# Reading the interface of a nanobody against a ParA family protein

The target was a ParA family protein from Alphaproteobacteria, possibly a single domain of it. Its site combined a proline-rich loop with a partly helical stretch near the end of the chain.

Target sequence: MAKSSLGATRGRVTRPAPVRDGRTPRWLVISTAKGGSGKTTTARNLAVAAAHDGLRVLLVDTDAQQALARWAARRPEQAPPIACEAIALAEIETHWDRLEASNADLVIVDTPPGVESSPGQMQALLRKADLVLVPVQPSDDDIESASPWMALLARLEVPAHFLLNRVRRGSKSLDEAKLGLLETGGRVAPVEVRDLEDIRRSARAGIGVMELRGGNGTDDFRGVWAFTKAELGIHVR

Starting nanobody: QLQLVESGGGLVQAGGSMRLSCAASRNIADDFVGWHRQAPGKQRELVAKIGPGGTQYADSVKGRFTISRDNTKNTVYLQMNSLKVEDTAVYYCAAFELIDLETYWGQGTQVTVSS

Here is the predicted structure of the unmutated complex.
């Protein structure tokens, strides 16, 4: 539909520019309608991918469970650093100016599922986002939950994509899920994340799957990062 | 168990140079490796680290210290230039091994910088 004139790129010409050229940080929000859909897994593995791509990443954990913050606290001291702050969603707006003024190239926000605890603050956060990723499993329950969520994001005029998670490649359920999500009018990322033990194993150690030696799932998250980077307009070497 | 053995420490005059070596008992090319130091009465601090994504340094040593590795020898080095008395410490090599997800430490090597 009509494009917003607010937040338009400088000039009408598409031009790759370093992320830091006057419009940093970029804001990536990982949100879902339902718990257990892969929010924290997506957030941490994208943070690792971005950090290895040379970006300064700030993780913001707004979920009361603080799974992302606990993961960051486990990160080995010898690993590339990834900053993480736990900020209750209800308090997120009091931190806006500070987070915007941070030295980060990319802020990745892990959210509570749904809007029940802080609906006004959740909508404000979603409006702040440069991109929202919505992890969804290829189950009927998850797809049914995700459609109203994507409709909300469309009303807020926020760029948003479903990200299929915990999939089995080549399955009919994956193909059916893709079609079902597209029929909602939502966008589906052209990459998926499989249900792999190495993703769980890396989580326990405070690392990303791409940091495991020979880690199964590395290519999955390289694909998600390549897609995400392009959608955010990030151009890195 | 991965074994790490530091060597190359000793006495050096301020302004001088020294190279520390950390020899590993097996291949650590893909692991996260760091040099740490502990001065008397102070907490141990990370000085430099190296991994697949590159190198990083503490602000106090940037421009003076260089971490590198020789994967054919399973060895990580710390080249220390323009040494200051404040660099006096026991230097420890540490590796987080990405196959077993454990951190291993060497026993340390003393570096003493005299004025």
């Amino acid at each position: 539909m009509a494009k917003s004139s607010l937040g338009a790129t400088r000039g009408r010409v598409t031009r790759p520019a370093p992320v830091r050229d006057g419009r940093t940080p970029r804001w990536l929000v990982i949100s879902t309608a339902k718990g257990g859909s892969g929010k924290t897994t997506t957030a941490r593995n994208l943070a690792v991918a971005a950090a290895h791509d040379g970006l300064r990443v700030l993780l913001v954990d707004t979920d009361a469970q603080q799974a992302l913050a606990r993961w960051a606290a486990r990160r080995p001291e010898q690993a590339p650093p990834i900053a993480c702050e736990a900020i209750a969603l209800a308090e997120i707006e009091t931190h806006w100016d500070r987070l915007e003024a941070s030295n980060a190239d990319l802020v990745i926000v892990d959210t509570p599922p749904g809007v029940e605890s802080s609906p006004g603050q959740m909508q404000a956060l979603l409006r702040k986002a440069d991109l929202v990723l919505v992890p969804v499993q290829p189950s009927d329950d998850d797809i049914e939950s995700a459609s109203p969520w994507m409709a909300l994001l469309a009303r807020l005029e926020v760029p948003a994509h479903f990200l299929l998670n915990r999939v089995r490649r080549g399955s009919k359920s994956l193909d059916e899920a893709k079609l079902g999500l597209l029929e909602t009018g939502g966008r589906v990322a052209p990459v998926e994340v499989r249900d792999l033990e190495d993703i769980r194993r890396s989580a326990r150690a405070g690392i990303g799957v791409m940091e495991l030696r020979g880690g199964n799932g590395t290519d999955d998250f390289r694909g998600v990062w390549a897609f995400t980077k392009a959608e955010l307009g990030i151009h890195v070497r | 168990q991965l074994q790490l053995v530091e060597s190359g420490g000793g006495l050096v005059q301020a302004g001088g140079s020294m190279r520390l070596s950390c020899a590993a008992s097996r291949n650590i090319a893909d692991d996260f490796v760091g040099w740490h130091r502990q001065a008397p009465g102070k907490q141990r601090e990370l000085v430099a680290k190296i991994g697949p994504g590159g190198t990083q340094y503490a602000d106090s040593v940037k421009g003076r210290f260089t971490i590198s590795r020789d994967n054919t020898k399973n060895t990580v080095y710390l080249q220390m230039n323009s040494l200051k008395v404040e660099d006096t410490a026991v230097y420890y090599c540490a590796a987080f091994e990405l196959i077993d997800l454990e951190t291993y430490w060497g026993q340390g090597t003393q570096v003493t910088v005299s004025s």

The target's loop ran from Pro76 to Pro81, and the second stretch from Arg201 to Arg213. Each variant made one swap in the nanobody and was compared with the baseline, the best design up to that point. All structures and binding changes were computed predictions, not measurements.

## F32N

Asparagine replaced Phe32 in CDR1, the nanobody's first binding loop, where the ring had rested against the target's Gln78, Ala79, Pro80 and Glu211. Predicted affinity diminished sharply versus the baseline. No reliable binding position emerged, probably because a small polar amide could not replace a ring spanning both parts of the site.

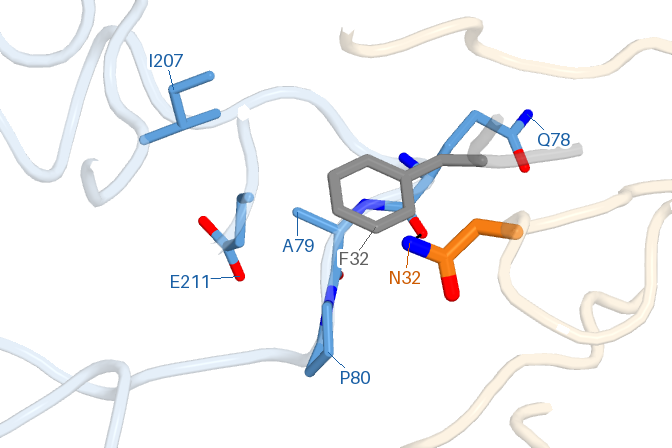
F32N, with the old side chain in gray, the new one in orange, and target residues Gln78, Ala79, Pro80, Ile207 and Glu211 in blue. Each close-up shows one of several predicted models, with close polar atoms joined by dashes; a bond that most other predictions lack is treated as absent in the text.

## F32Y

This swap added a hydroxyl to the same ring, between the target's loop and Glu211. With F32Y, the modelled complex seemed far more loosely bound. Its arrangement was uncertain, but the hydroxyl may have lacked room or a hydrogen-bonding partner.

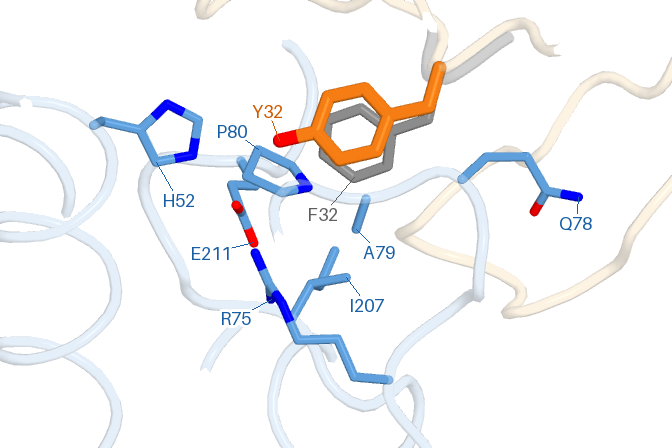
F32Y laid onto the earlier design's pose, with target residues including Gln78, Ala79, Pro80 and Glu211.

## F96W

The binder's Phe96, in CDR3, lay against the target's Pro76 and was changed to tryptophan. Predicted binding moved steeply downward from the baseline. The nanobody could not be placed with confidence, and the double ring was perhaps too large for the space beside the proline.

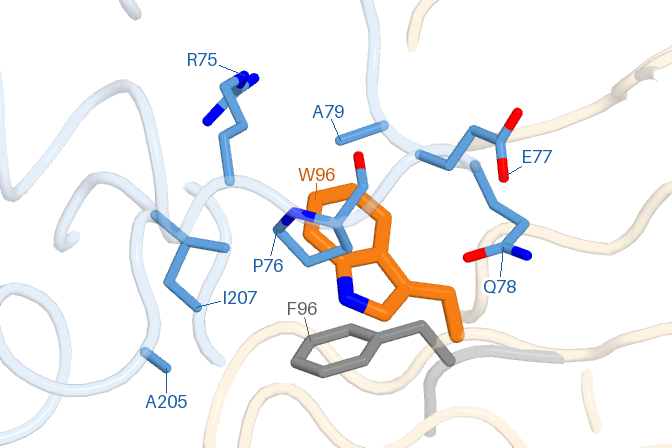
F96W laid onto the earlier design's pose, with target residues including Pro76, Gln78, Ala205 and Ile207.

## L98F

Phenylalanine took the place of Leu98, a CDR3 residue that touched the target's Glu211. The direction of computed binding was strongly downward. There was no dependable complex to inspect, though a rigid ring may have been harder to accommodate than leucine.

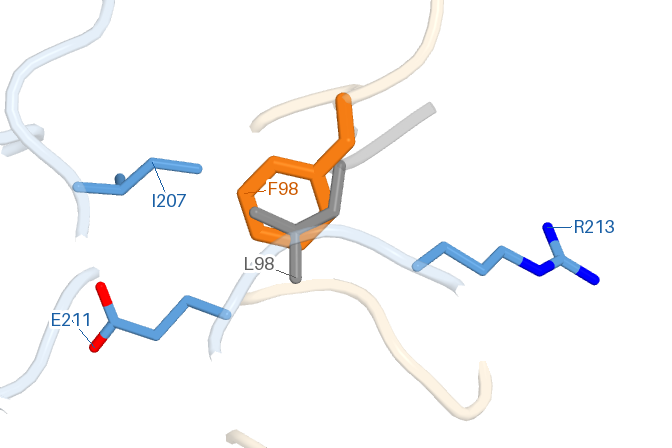
L98F laid onto the earlier design's pose, near the target's Ile207, Glu211 and Arg213.

## V33I

Val33 in CDR1, which only grazed the target's Gln78, was lengthened by one carbon to isoleucine. The V33I mutant showed greatly diminished predicted binding. No trustworthy pose resulted, and the faint original contact did not explain why. One possibility is that the added bulk disturbed the nanobody's own packing next to Phe32.

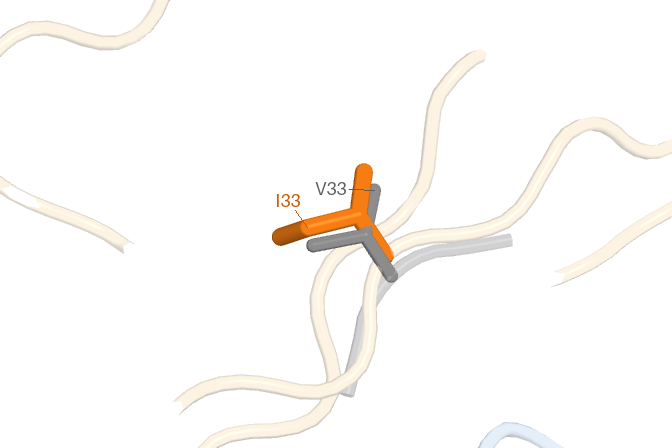
V33I laid onto the earlier design's pose, with no target residue close enough to be drawn.

## I99Y

Ile99 in CDR3 made only glancing contact with the target's Arg201 and Arg213, and was swapped for tyrosine. Versus the baseline, still the starting design, I99Y was predicted to be the stronger binder and was carried forward.

The backbone of Tyr99 formed a hydrogen bond to Arg201, and the binder's neighboring Leu98 gained a backbone-to-backbone hydrogen bond with Arg213. Because both bonds used the binder's main chain, tyrosine may have helped by changing how CDR3 lay against the target.

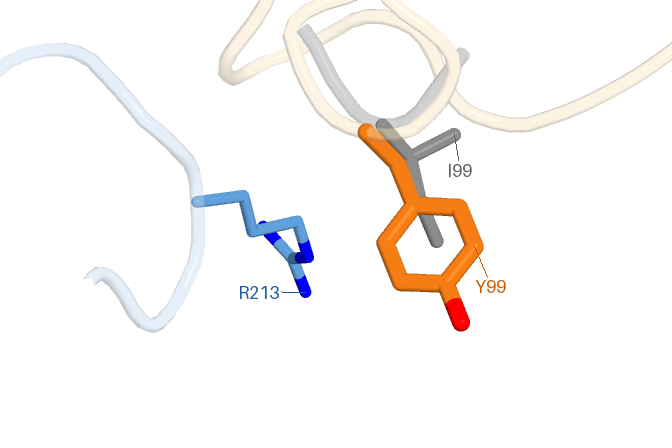
I99Y beside the target's Arg213.

## L98S

Leu98, now bonded through its backbone to the target's Arg213, was cut down to serine. Predicted affinity was about the same as the baseline's, so leucine stayed.

Ser98 kept the main-chain bond and added a hydrogen bond from its side chain to the Arg213 backbone. Elsewhere, the binder's Asp30, Phe32 and Phe96 picked up contacts with the target's Arg213, His52 and Ile207, respectively, without a net benefit. Taken with L98F, this suggested that position 98 could spare its bulk more easily than it could take a ring.

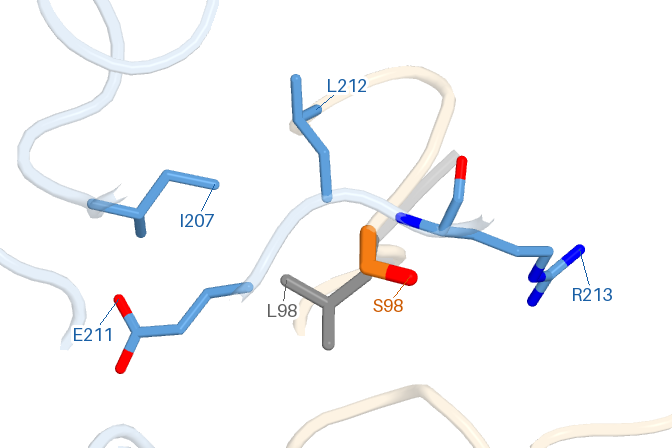
L98S with the target's Ile207, Glu211, Leu212 and Arg213.

## F32I

Isoleucine, hydrophobic and branched, replaced the binder's Phe32 against the target's Gln78, Ala79, Pro80 and Glu211. With F32I, the complex seemed much more loosely bound in the prediction. No convincing placement was found. Hydrophobicity alone was apparently insufficient, and the ring's flat face and reach probably mattered too.

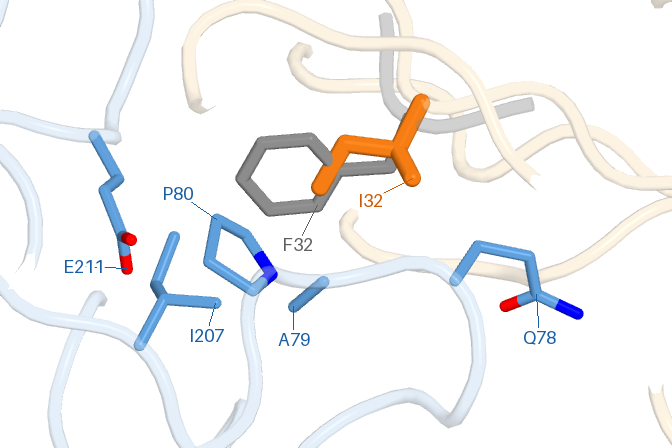
F32I laid onto the earlier design's pose, among the target's Gln78, Ala79, Pro80, Ile207 and Glu211.

## F96V

The binder's Phe96, which covered the target's Pro76, was shortened to valine. Modelled binding dropped far below the baseline. The new contacts could not be established, but valine was likely too short to reproduce the favorable packing of an aromatic face on a proline ring.

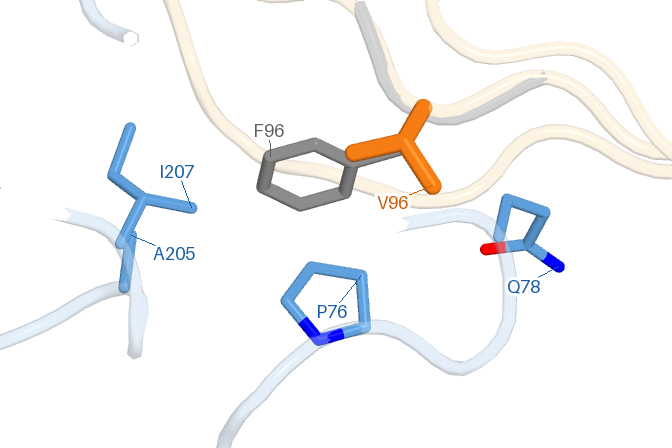
F96V laid onto the earlier design's pose, near the target's Pro76, Gln78, Ala205 and Ile207.

## D30S

Serine replaced Asp30 in CDR1, removing a negative charge that had just brushed the target's Arg213. For D30S, expected binding pointed sharply downward. The pose became uncertain, which so light a contact did not readily explain. The aspartate may have attracted the arginine from a distance or helped to shape CDR1.

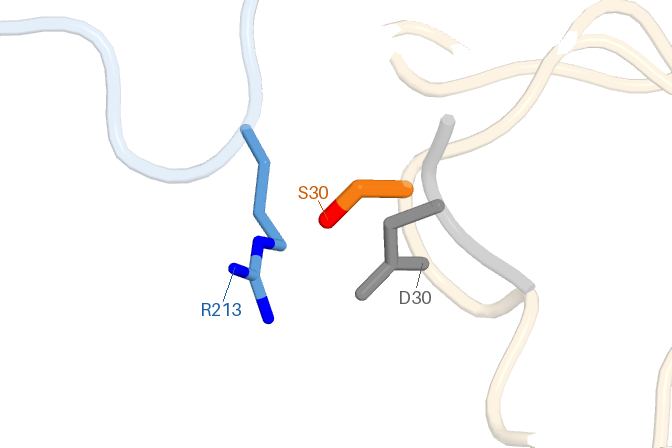
D30S beside the target's Arg213.

## E97D

Glu97 in CDR3 had no consistent contact with the target, and aspartate kept its charge on a side chain one carbon shorter. The mutant's predicted binding was enhanced, and E97D joined I99Y in the baseline. Asp97 had no lasting target contact either, so its contacts did not account for the gain. An indirect effect on the shape of CDR3 was plausible.

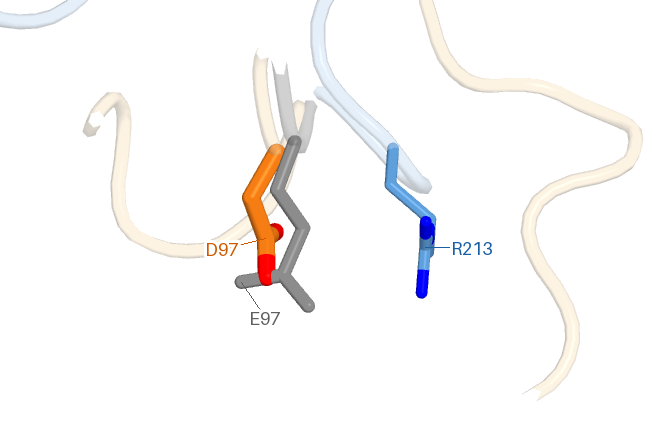
E97D shown with the target's Arg213.

## F32S

In the updated baseline, the binder's Phe32 still met the target's Gln78, Ala79, Pro80 and Glu211, and this swap made it serine. The variant was predicted to be by far the weaker binder. It had no well-defined position on the target, presumably because serine left most of the ring's space empty.

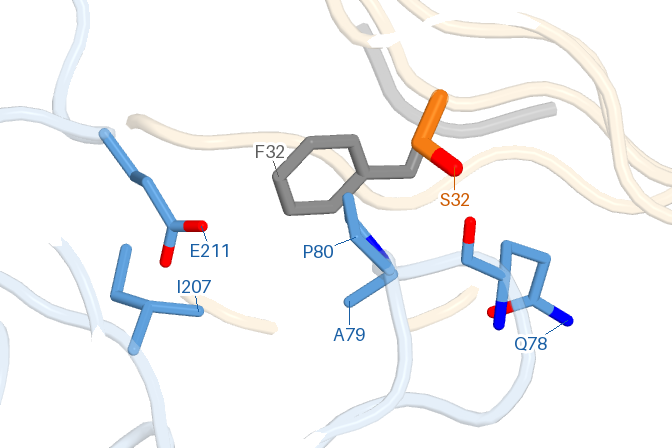
F32S laid onto the earlier design's pose, with the target's Gln78, Ala79, Pro80, Ile207 and Glu211.

## F96Y

The binder's Phe96, by now touching the target's Ile207 as well as Pro76, became tyrosine. Computed affinity fell heavily versus the baseline.

The nanobody shifted, and Tyr96 kept Pro76 but lost Ile207. A salt bridge formed between the binder's Asp30 and the target's Arg213, but did not compensate. The hydroxyl probably suited this nonpolar patch poorly enough to displace the binder.

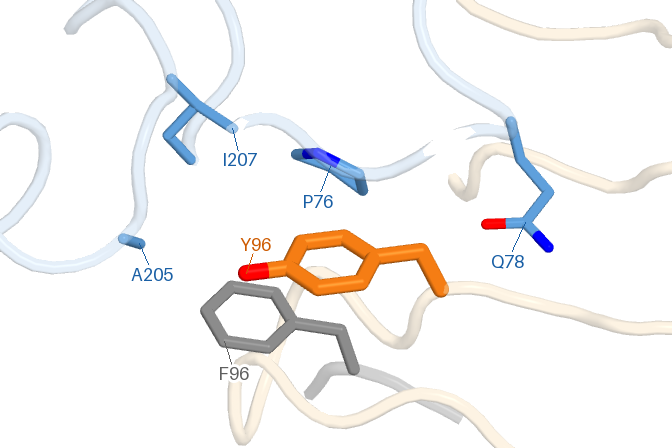
F96Y among the target's Pro76, Gln78, Ala205 and Ile207.

## F32H

Histidine put a smaller, more polar ring where the binder's Phe32 had bridged the target's loop and Glu211. With F32H, the modelled complex seemed far less tightly bound. Its geometry was unresolved. Alongside the other swaps here, this implied a need for phenylalanine's particular combination of size, flatness and nonpolar surface.

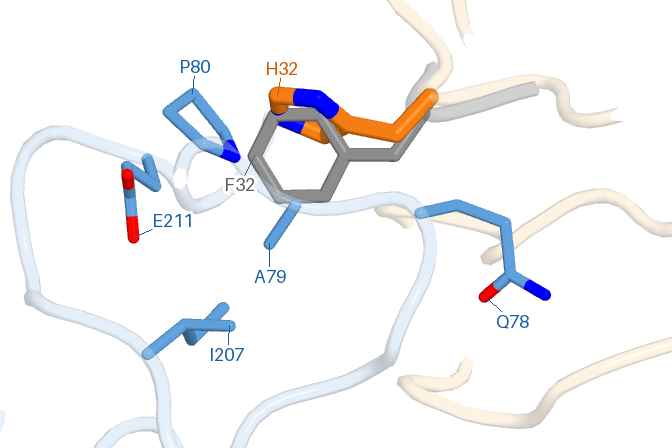
F32H laid onto the earlier design's pose, near the target's Gln78, Ala79, Pro80, Ile207 and Glu211.

## G51W

Gly51 in CDR2, which had no side chain and no persistent target contact, was swapped for tryptophan. Predicted binding moved far upward from the baseline, and the swap was kept.

Trp51 settled against the target's Pro80 and Pro81, while a salt bridge between the binder's Asp31 and the target's Arg213 was lost. Covering the prolines with a broad aromatic surface probably outweighed that charge pair.

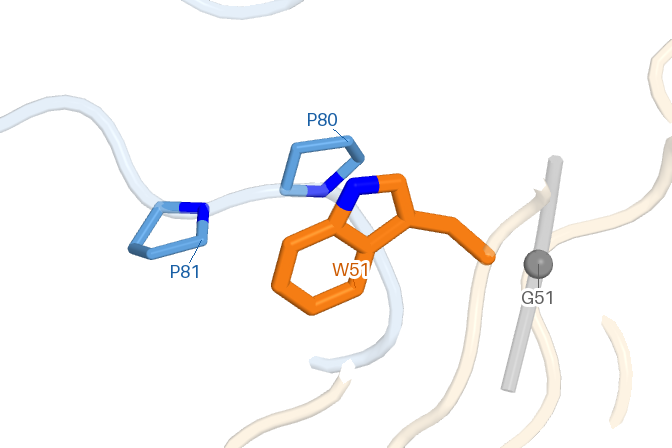
G51W with the target's Pro80 and Pro81.

## The design with G51W, E97D and I99Y

The best design overall carried these three swaps and was predicted to bind far better than the start, with a confidently modelled interface.

Final nanobody: QLQLVESGGGLVQAGGSMRLSCAASRNIADDFVGWHRQAPGKQRELVAKIWPGGTQYADSVKGRFTISRDNTKNTVYLQMNSLKVEDTAVYYCAAFDLYDLETYWGQGTQVTVSS

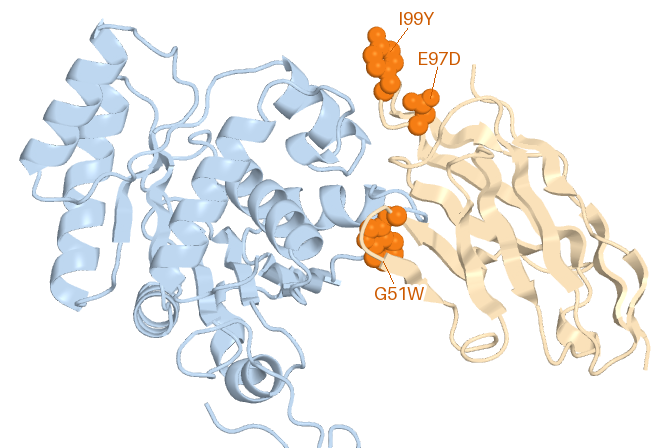
The whole final complex, with the target in pale blue, the binder in pale orange and the side chains that differ from the start as orange spheres.

## What this target wants from a binder

The predictions favored aromatic side chains along the target's proline-rich loop. The binder's Phe96 covered Pro76 and nearby Ile207, Phe32 joined Gln78, Ala79 and Pro80 to Glu211, and Trp51 lay over Pro80 and Pro81. Polar binder residues, never varied here, completed this side: His36 hydrogen-bonded to Gln78, Lys49 bonded to the backbone of Glu77 and Ala79, and Gln56 touched Pro81.

On the second stretch, the favored design used the CDR3 backbone, bonding Leu98 to the target's Arg213 and Tyr99 to Arg201. Tyr99 also leaned on Arg213, and the binder's Leu101 rested against the target's Arg201, Ala205 and Leu212. Position 98 accepted leucine or serine, while aspartate was preferred to glutamate at 97.

The predictions argued against every tested replacement of the binder's Phe32 and Phe96, even tyrosine, and against phenylalanine at 98. They also favored keeping its Asp30 and Val33, however lightly those residues touched the target.